Interviewer: The target is the DUF7660 domain-containing protein from Actinomycetes, possibly one domain of it.
Target sequence: MDLDSQALNMSSRADLVEFLGGLADSFATHPERWQNANLPDFLNAWAAWLEDMDGYFQNRGESVPTSASWQLIAQMLLAARVYE
Starting nanobody, numbered straight along the chain like the target: QVQLQESGGGLVQSGGSLRLSCAASRNFDSIQEYGWYRQAPGNQRELVASIFMFGQTDYVDSVKGRFTISRDIAENTVYLQMNSLNPEDTAVYYCKGVLLKRSGIVDYWGKGTQVTVSS
Every structure and every outcome discussed here is computed; none has been measured at the bench. Trial 1 changes F52S, F54L and Q56G in the binder's second binding loop and R102N in its third. How does it fare?

Designer: It ranks lower than the parent sequence, which stays as it is. The changes trim two aromatic rings, remove the side chain at 56 and take a positive charge from 102. Neither version settles into a trustworthy placement on the target, so no contact can explain the drop.

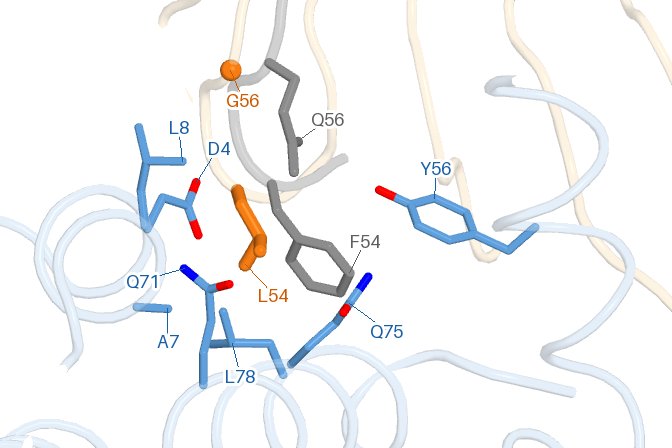
Close-up of the binder changes F54L and Q56G, old side chains gray and new ones orange, with target residues D4, L8, Y56, Q75 and L78 in blue. Throughout, dashed lines are the polar contacts of just the one model drawn; the text follows the consensus of the predictions, so the two can differ.

Interviewer: Trial 2 goes back to that parent with Q56W in the second loop and R102V in the third. What happens?

Designer: The pair is expected to hurt binding, and the parent sequence is kept. Position 56 gains a large aromatic ring, while 102 swaps a long charged side chain for a small greasy one. The modelled placement remains unsettled before and after, so the cause stays open.

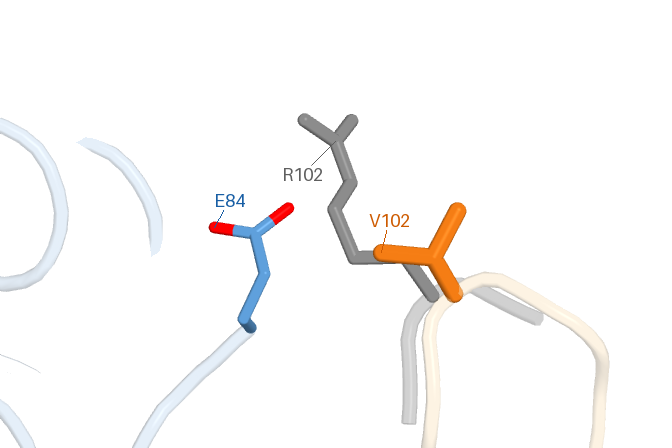
Close-up of the binder change R102V near target residue E84, with the old binder laid onto the new pose.

Interviewer: Trial 3 combines N27S, in the first loop, with R102K. Lysine keeps the positive charge. Does that matter?

Designer: The variant is inferior by the score, so neither change is carried forward. Serine is shorter than asparagine but still polar, and lysine does preserve the charge at 102. With no reliable contacts in either model, the result can't be pinned on one of them.

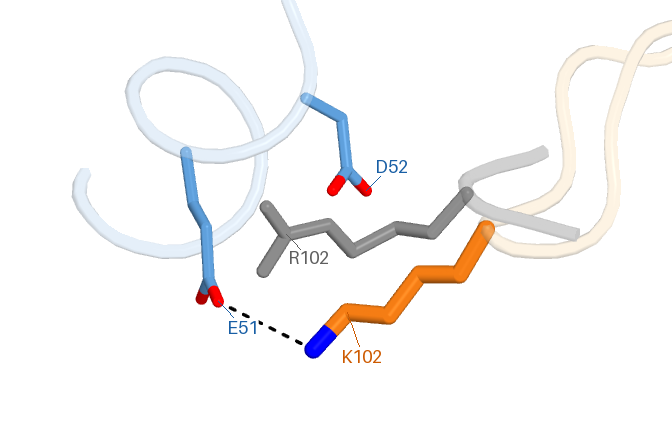
Close-up of the binder change R102K near target residues E51 and D52, with the old binder laid onto the new pose.

Interviewer: Trial 4 spans all three loops: F28W, F52K, L100Y and R102K.

Designer: It is predicted to impair binding, and the parent sequence stands. One aromatic ring grows at 28, another gives way to a charge at 52, and 100 turns from greasy to aromatic. Four simultaneous changes without a dependable pose leave nothing to single out.

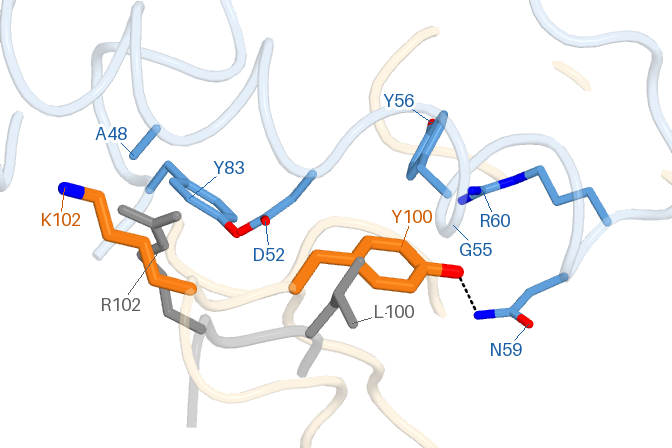
Close-up of the binder changes R102K and L100Y with target residues A48, D52, Y56, N59, R60 and Y83.

Interviewer: Trial 5 has N27Y and D29G in the first loop, F54H and G55P in the second.

Designer: This one also ranks lower, leaving the parent sequence in place. D29G erases a negative charge, F54H makes a greasy ring more polar, and G55P puts a rigid residue where a flexible one was. Any of these could matter, but the models offer no firm contacts to decide.

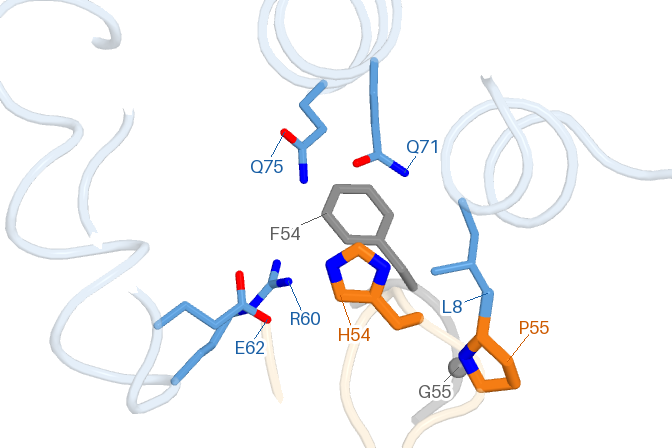
Close-up of the binder changes F54H and G55P near target residues L8, R60, E62, Q71 and Q75, with the old binder laid onto the new pose.

Interviewer: Trial 6 is gentler: F28Y and F54Y, each keeping its ring and adding a hydroxyl.

Designer: Even so, the modelled interface deteriorates by the ranking, and the phenylalanines stay. Keeping aromaticity at both positions is not enough here. Whether the added polarity is to blame can't be read from the models, which lack a settled pose on either side of the change.

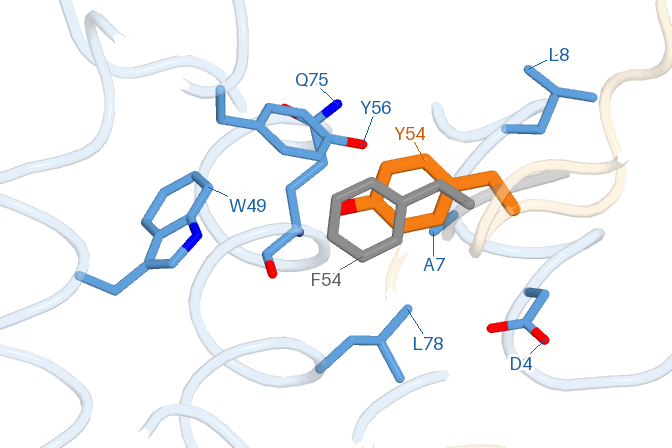
Close-up of the binder change F54Y with target residues D4, L8, W49, Y56, Q75 and L78.

Interviewer: Trial 7 stays in the first loop, with D29S and E33D.

Designer: The score puts it below the parent sequence, so D29 and E33 remain. D29S gives up a negative charge; E33D keeps one on a shorter side chain. Again the predicted placement is too uncertain to say which counts.

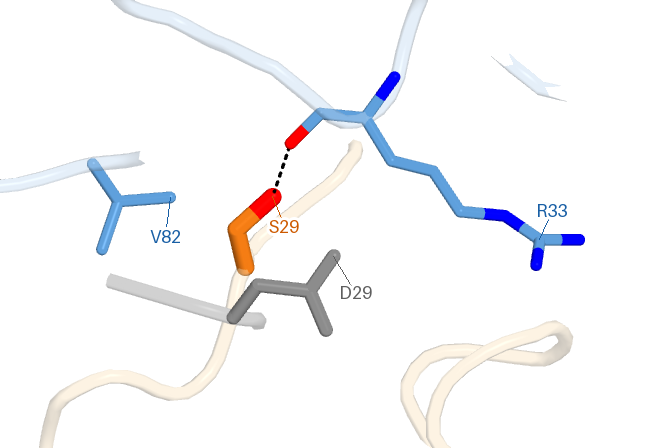
Close-up of the binder change D29S with target residues R33 and V82.

Interviewer: Trial 8 sits in the third loop: K101R, which keeps its charge, and R102N, which loses it.

Designer: Together they are expected to hurt, and the parent sequence is unchanged. R102N appeared in trial 1 with the same direction of result, but in different company. The contacts are still undefined, so the charge lost at 102 is only a suspect.

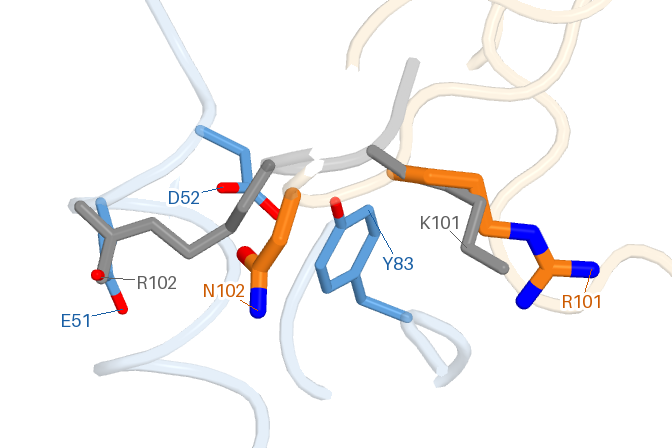
Close-up of the binder changes R102N and K101R near target residues E51, D52 and Y83, with the old binder laid onto the new pose.

Interviewer: Trial 9 pairs Q56P in the second loop with L100M in the third.

Designer: It ranks far higher, and both changes carry forward into a new parent sequence. The complex now has a confident modelled pose. P56 rests against the target's L8 and R60, and M100 lies against its Y83. Both new side chains are nonpolar, which plausibly suits those surfaces, but the trial doesn't show how much each contributes.

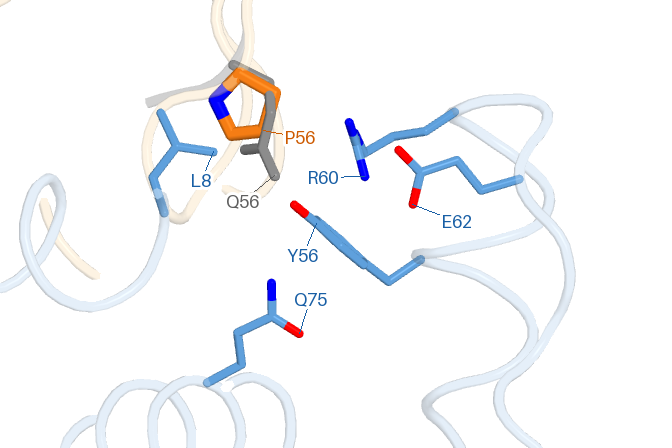
Close-up of the binder change Q56P with target residues L8, Y56, R60, E62 and Q75.

Interviewer: So later changes can be read against real modelled contacts. Trial 10 makes D29K and R102G on that new parent.

Designer: This variant is predicted to impair binding severely; the parent sequence stays. There, D29 forms a salt bridge with the target's R33. R102 pairs with E51 and D52, lies against A48, Y83 and E84, and shares a backbone-to-backbone hydrogen bond with E84. The variant has no dependable pose. Lysine would set positive against positive at R33, and glycine has no side chain to replace arginine's, so both changes are likely contributors.

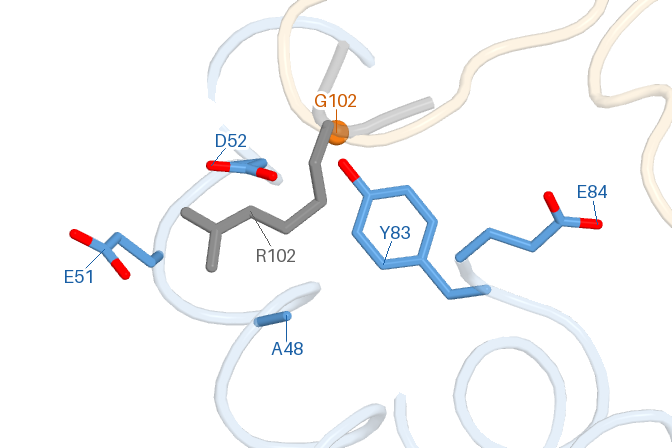
Close-up of the binder change R102G, the variant laid onto the earlier design's pose, with target residues A48, E51, D52, Y83 and E84.

Interviewer: Trial 11 makes F52Y and M53I, neighbors in the second loop.

Designer: By the score it is far inferior, and neither change is kept. Y52 holds F52's packing on the target's R60 and adds Y56. I53 touches Y56 too, but the hydrogen bond from M53's backbone to Y56 is gone. The pose shifts, and binder N27 loses its hydrogen bond to Q35. Since packing at 52 survives, the losses elsewhere look more telling, though the pair isn't separated.

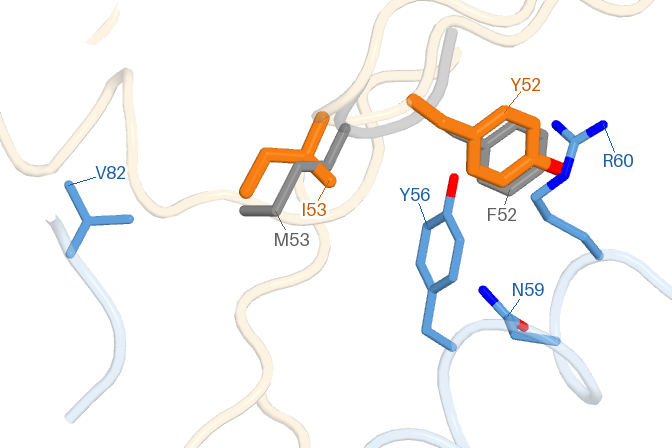
Close-up of the binder changes F52Y and M53I with target residues Y56, N59, R60 and V82.

Interviewer: Trial 12 replaces four residues: F28T and D29L in the first loop, F52L and F54N in the second.

Designer: The modelled interface deteriorates badly, and the confident pose disappears. The parent sequence stays. In it, F54 nestles among the target's W49, Y56, Q75 and L78, F52 covers R60, and D29 pairs with R33, while F28 only grazes R33. Polar asparagine is probably a poor substitute for a ring in F54's largely greasy surroundings, but the other changes could share the blame.

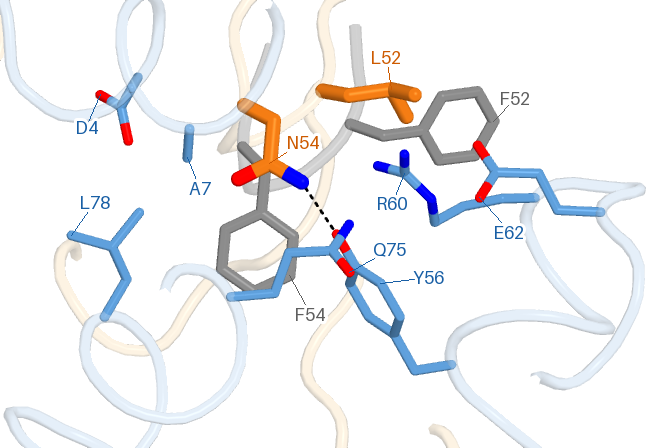
Close-up of the binder changes F54N and F52L with target residues D4, Y56, R60, E62, Q75 and L78.

Interviewer: Trial 13 has N27K and R102E, one charge gained and one reversed.

Designer: It ranks far lower, so N27 and R102 remain. N27 had a hydrogen bond to the target's Q35, and R102 had its salt bridges to E51 and D52. No confident placement survives. Glutamate at 102 would face those acids with a matching negative charge, a likely problem, while the share due to N27K is unknown.

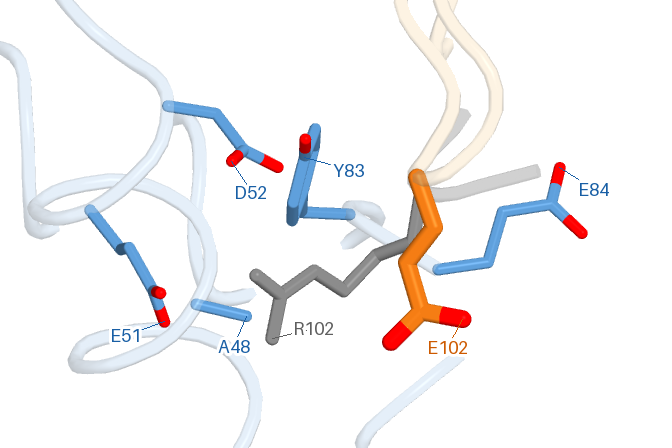
Close-up of the binder change R102E with target residues A48, E51, D52, Y83 and E84.

Interviewer: Trial 14 combines D29E, S30A, F52Y and K101R. F52Y is back, this time without M53I.

Designer: The set is predicted to improve binding, and all four changes join the parent sequence. E29 pairs with the target's R81 instead of R33. A30 keeps its packing on V82 but drops S30's hydrogen bond to Q35. Y52 reaches Y56 as well as R60, and R101 forms a salt bridge with E84 that K101 lacked. Binder I73 and N76 each lose a hydrogen bond to R33. The gains seem to outweigh the losses, with no way to rank the four.

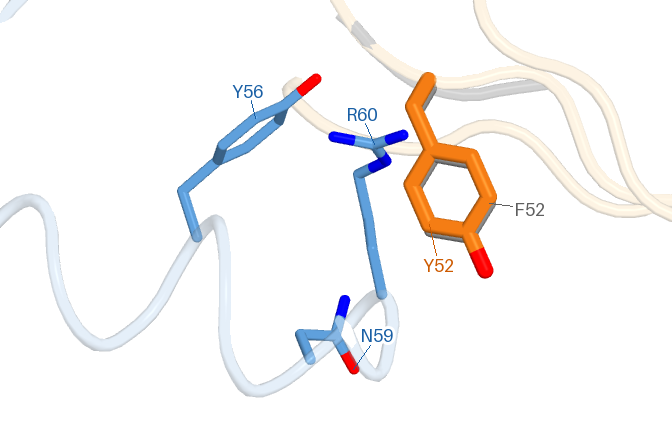
Close-up of the binder change F52Y with target residues Y56, N59 and R60.

Interviewer: Trial 15 changes V98F and L99Q in the third loop.

Designer: It ranks higher, and both are carried forward. V98 and L99 had no steady contact with the target; F98 now lies against N59, and Q99 just brushes E84. Nearby, N27 gains a hydrogen bond to E84, Q32 reaches Y56, and M100 adds D52. Yet R101 loses its salt bridge to E84, and R102 loses those to E51 and D52. The broader F98 surface may help, but the contacts don't fully explain the gain.

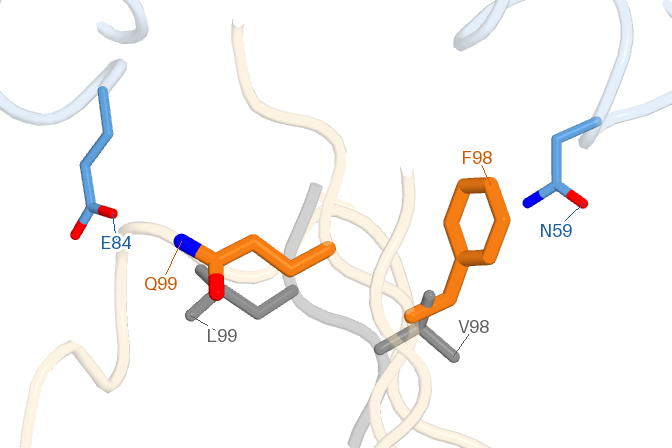
Close-up of the binder changes V98F and L99Q with target residues N59 and E84.

Interviewer: Trial 16 turns two phenylalanines into histidines, F54H and F98H.

Designer: That is expected to hurt a great deal, and both phenylalanines stay. F54 packs against the target's W49, Y56, Q75, L78 and A79; H54 keeps only L78, plus a hydrogen bond to D4. H98 scarcely meets N59. Q32 loses W49, M53 its backbone hydrogen bond to Y56, and P56 its hold on L8, while R102 gains Y83. Histidine's greater polarity probably suits F54's site poorly, though F98H may add to the harm.

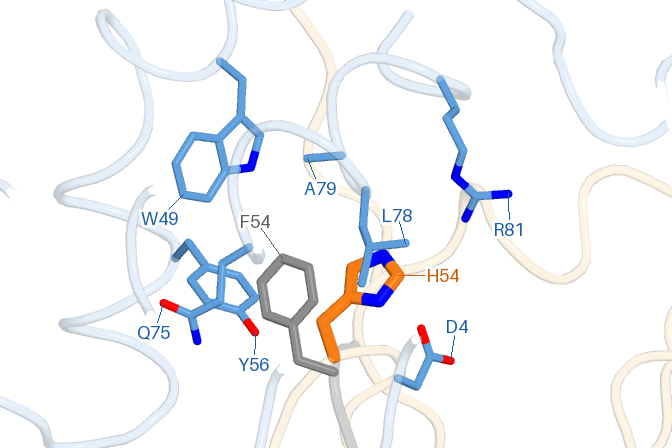
Close-up of the binder change F54H with target residues D4, W49, Y56, Q75, L78, A79 and R81.

Interviewer: Trial 17 makes N27D in the first loop and M100T in the third.

Designer: It is far inferior by the score, and the parent sequence holds. M100 touches the target's W49, D52, G55, Y56 and Y83; T100 only skims Y83. D27 gives up N27's hydrogen bonds to Q35 and E84. E29 loses its salt bridge with R33 and sits near the like-charged D4, and Q32 leaves W49 and Y56. R101 regains its salt bridge with E84. Threonine's smaller size likely explains the thin contact at 100, but not necessarily the whole drop.

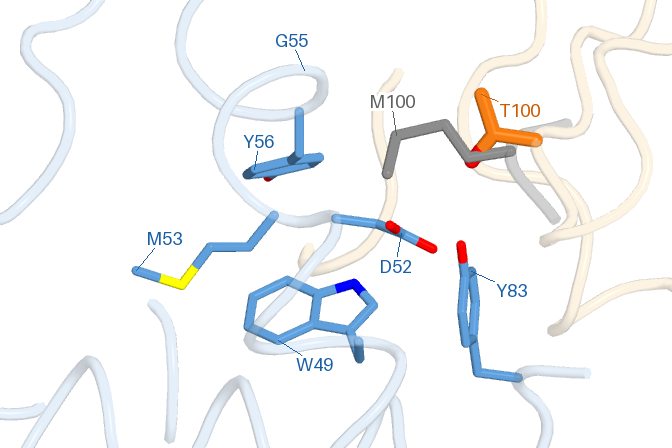
Close-up of the binder change M100T with target residues W49, D52, M53, G55, Y56 and Y83.

Interviewer: Trial 18 changes E33K, Q99I, R101A and R102Y.

Designer: The variant ranks far lower and has no confident pose, so none of it is adopted. In the parent sequence, E33 hydrogen-bonds to the target's N59, R101 lies along E84, and R102 packs on A48 and E84 with a backbone-to-backbone hydrogen bond to E84. Q99 contributes little. Removing two positive charges beside E84 is a plausible cause, but E33K could matter as much.

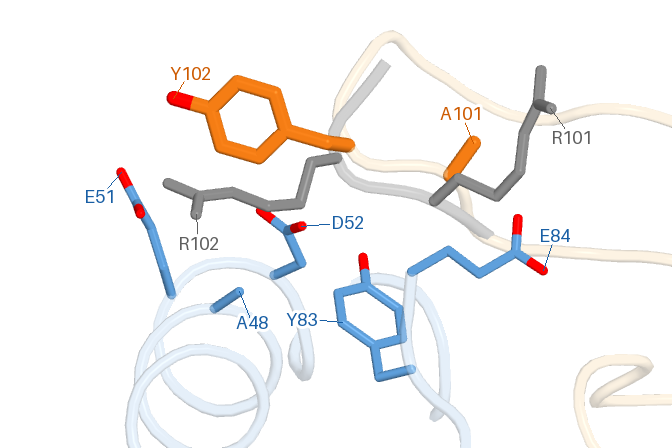
Close-up of the binder changes R102Y and R101A, the variant laid onto the earlier design's pose, with target residues A48, E51, D52, Y83 and E84.

Interviewer: Which sequence stands at the end?

Designer: The parent from trial 15 is the overall best and ranks far above the start. It carries D29E, S30A, F52Y, Q56P, V98F, L99Q, L100M and K101R.
Final sequence: QVQLQESGGGLVQSGGSLRLSCAASRNFEAIQEYGWYRQAPGNQRELVASIYMFGPTDYVDSVKGRFTISRDIAENTVYLQMNSLNPEDTAVYYCKGFQMRRSGIVDYWGKGTQVTVSS

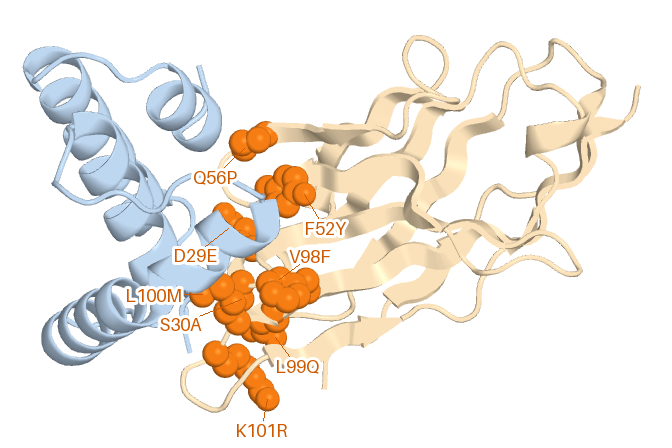
The whole final complex, target pale blue and binder pale orange, with the side chains that differ from the start as orange spheres.

Interviewer: What, then, does this target want from a binder?

Designer: The predictions favor a greasy center with charged and polar edges. At 54, they favor phenylalanine against the target's W49, Y56, L78 and A79; leucine, tyrosine, histidine and asparagine all came in lower-ranked sets. At 100, methionine is favored over the leucine, tyrosine and threonine sets. Proline at 56 and phenylalanine at 98 fit the best model, and tyrosine at 52 works there, though it also appeared in a losing pair with M53I.

At the edges, an acid at 29 suits the target's R33 and R81, with glutamate in the best design; the glycine, serine, lysine and leucine sets all ranked lower. N27 and E33 are best left alone, as is R102: even lysine, which keeps its charge, came in lower-ranked sets. Arginine at 101 sits well beside E84.

What to avoid, on these predictions, is polarity at 54, a positive charge at 29 and a negative one at 102. Nearly all of this comes from changes made together, so each position's share remains an inference.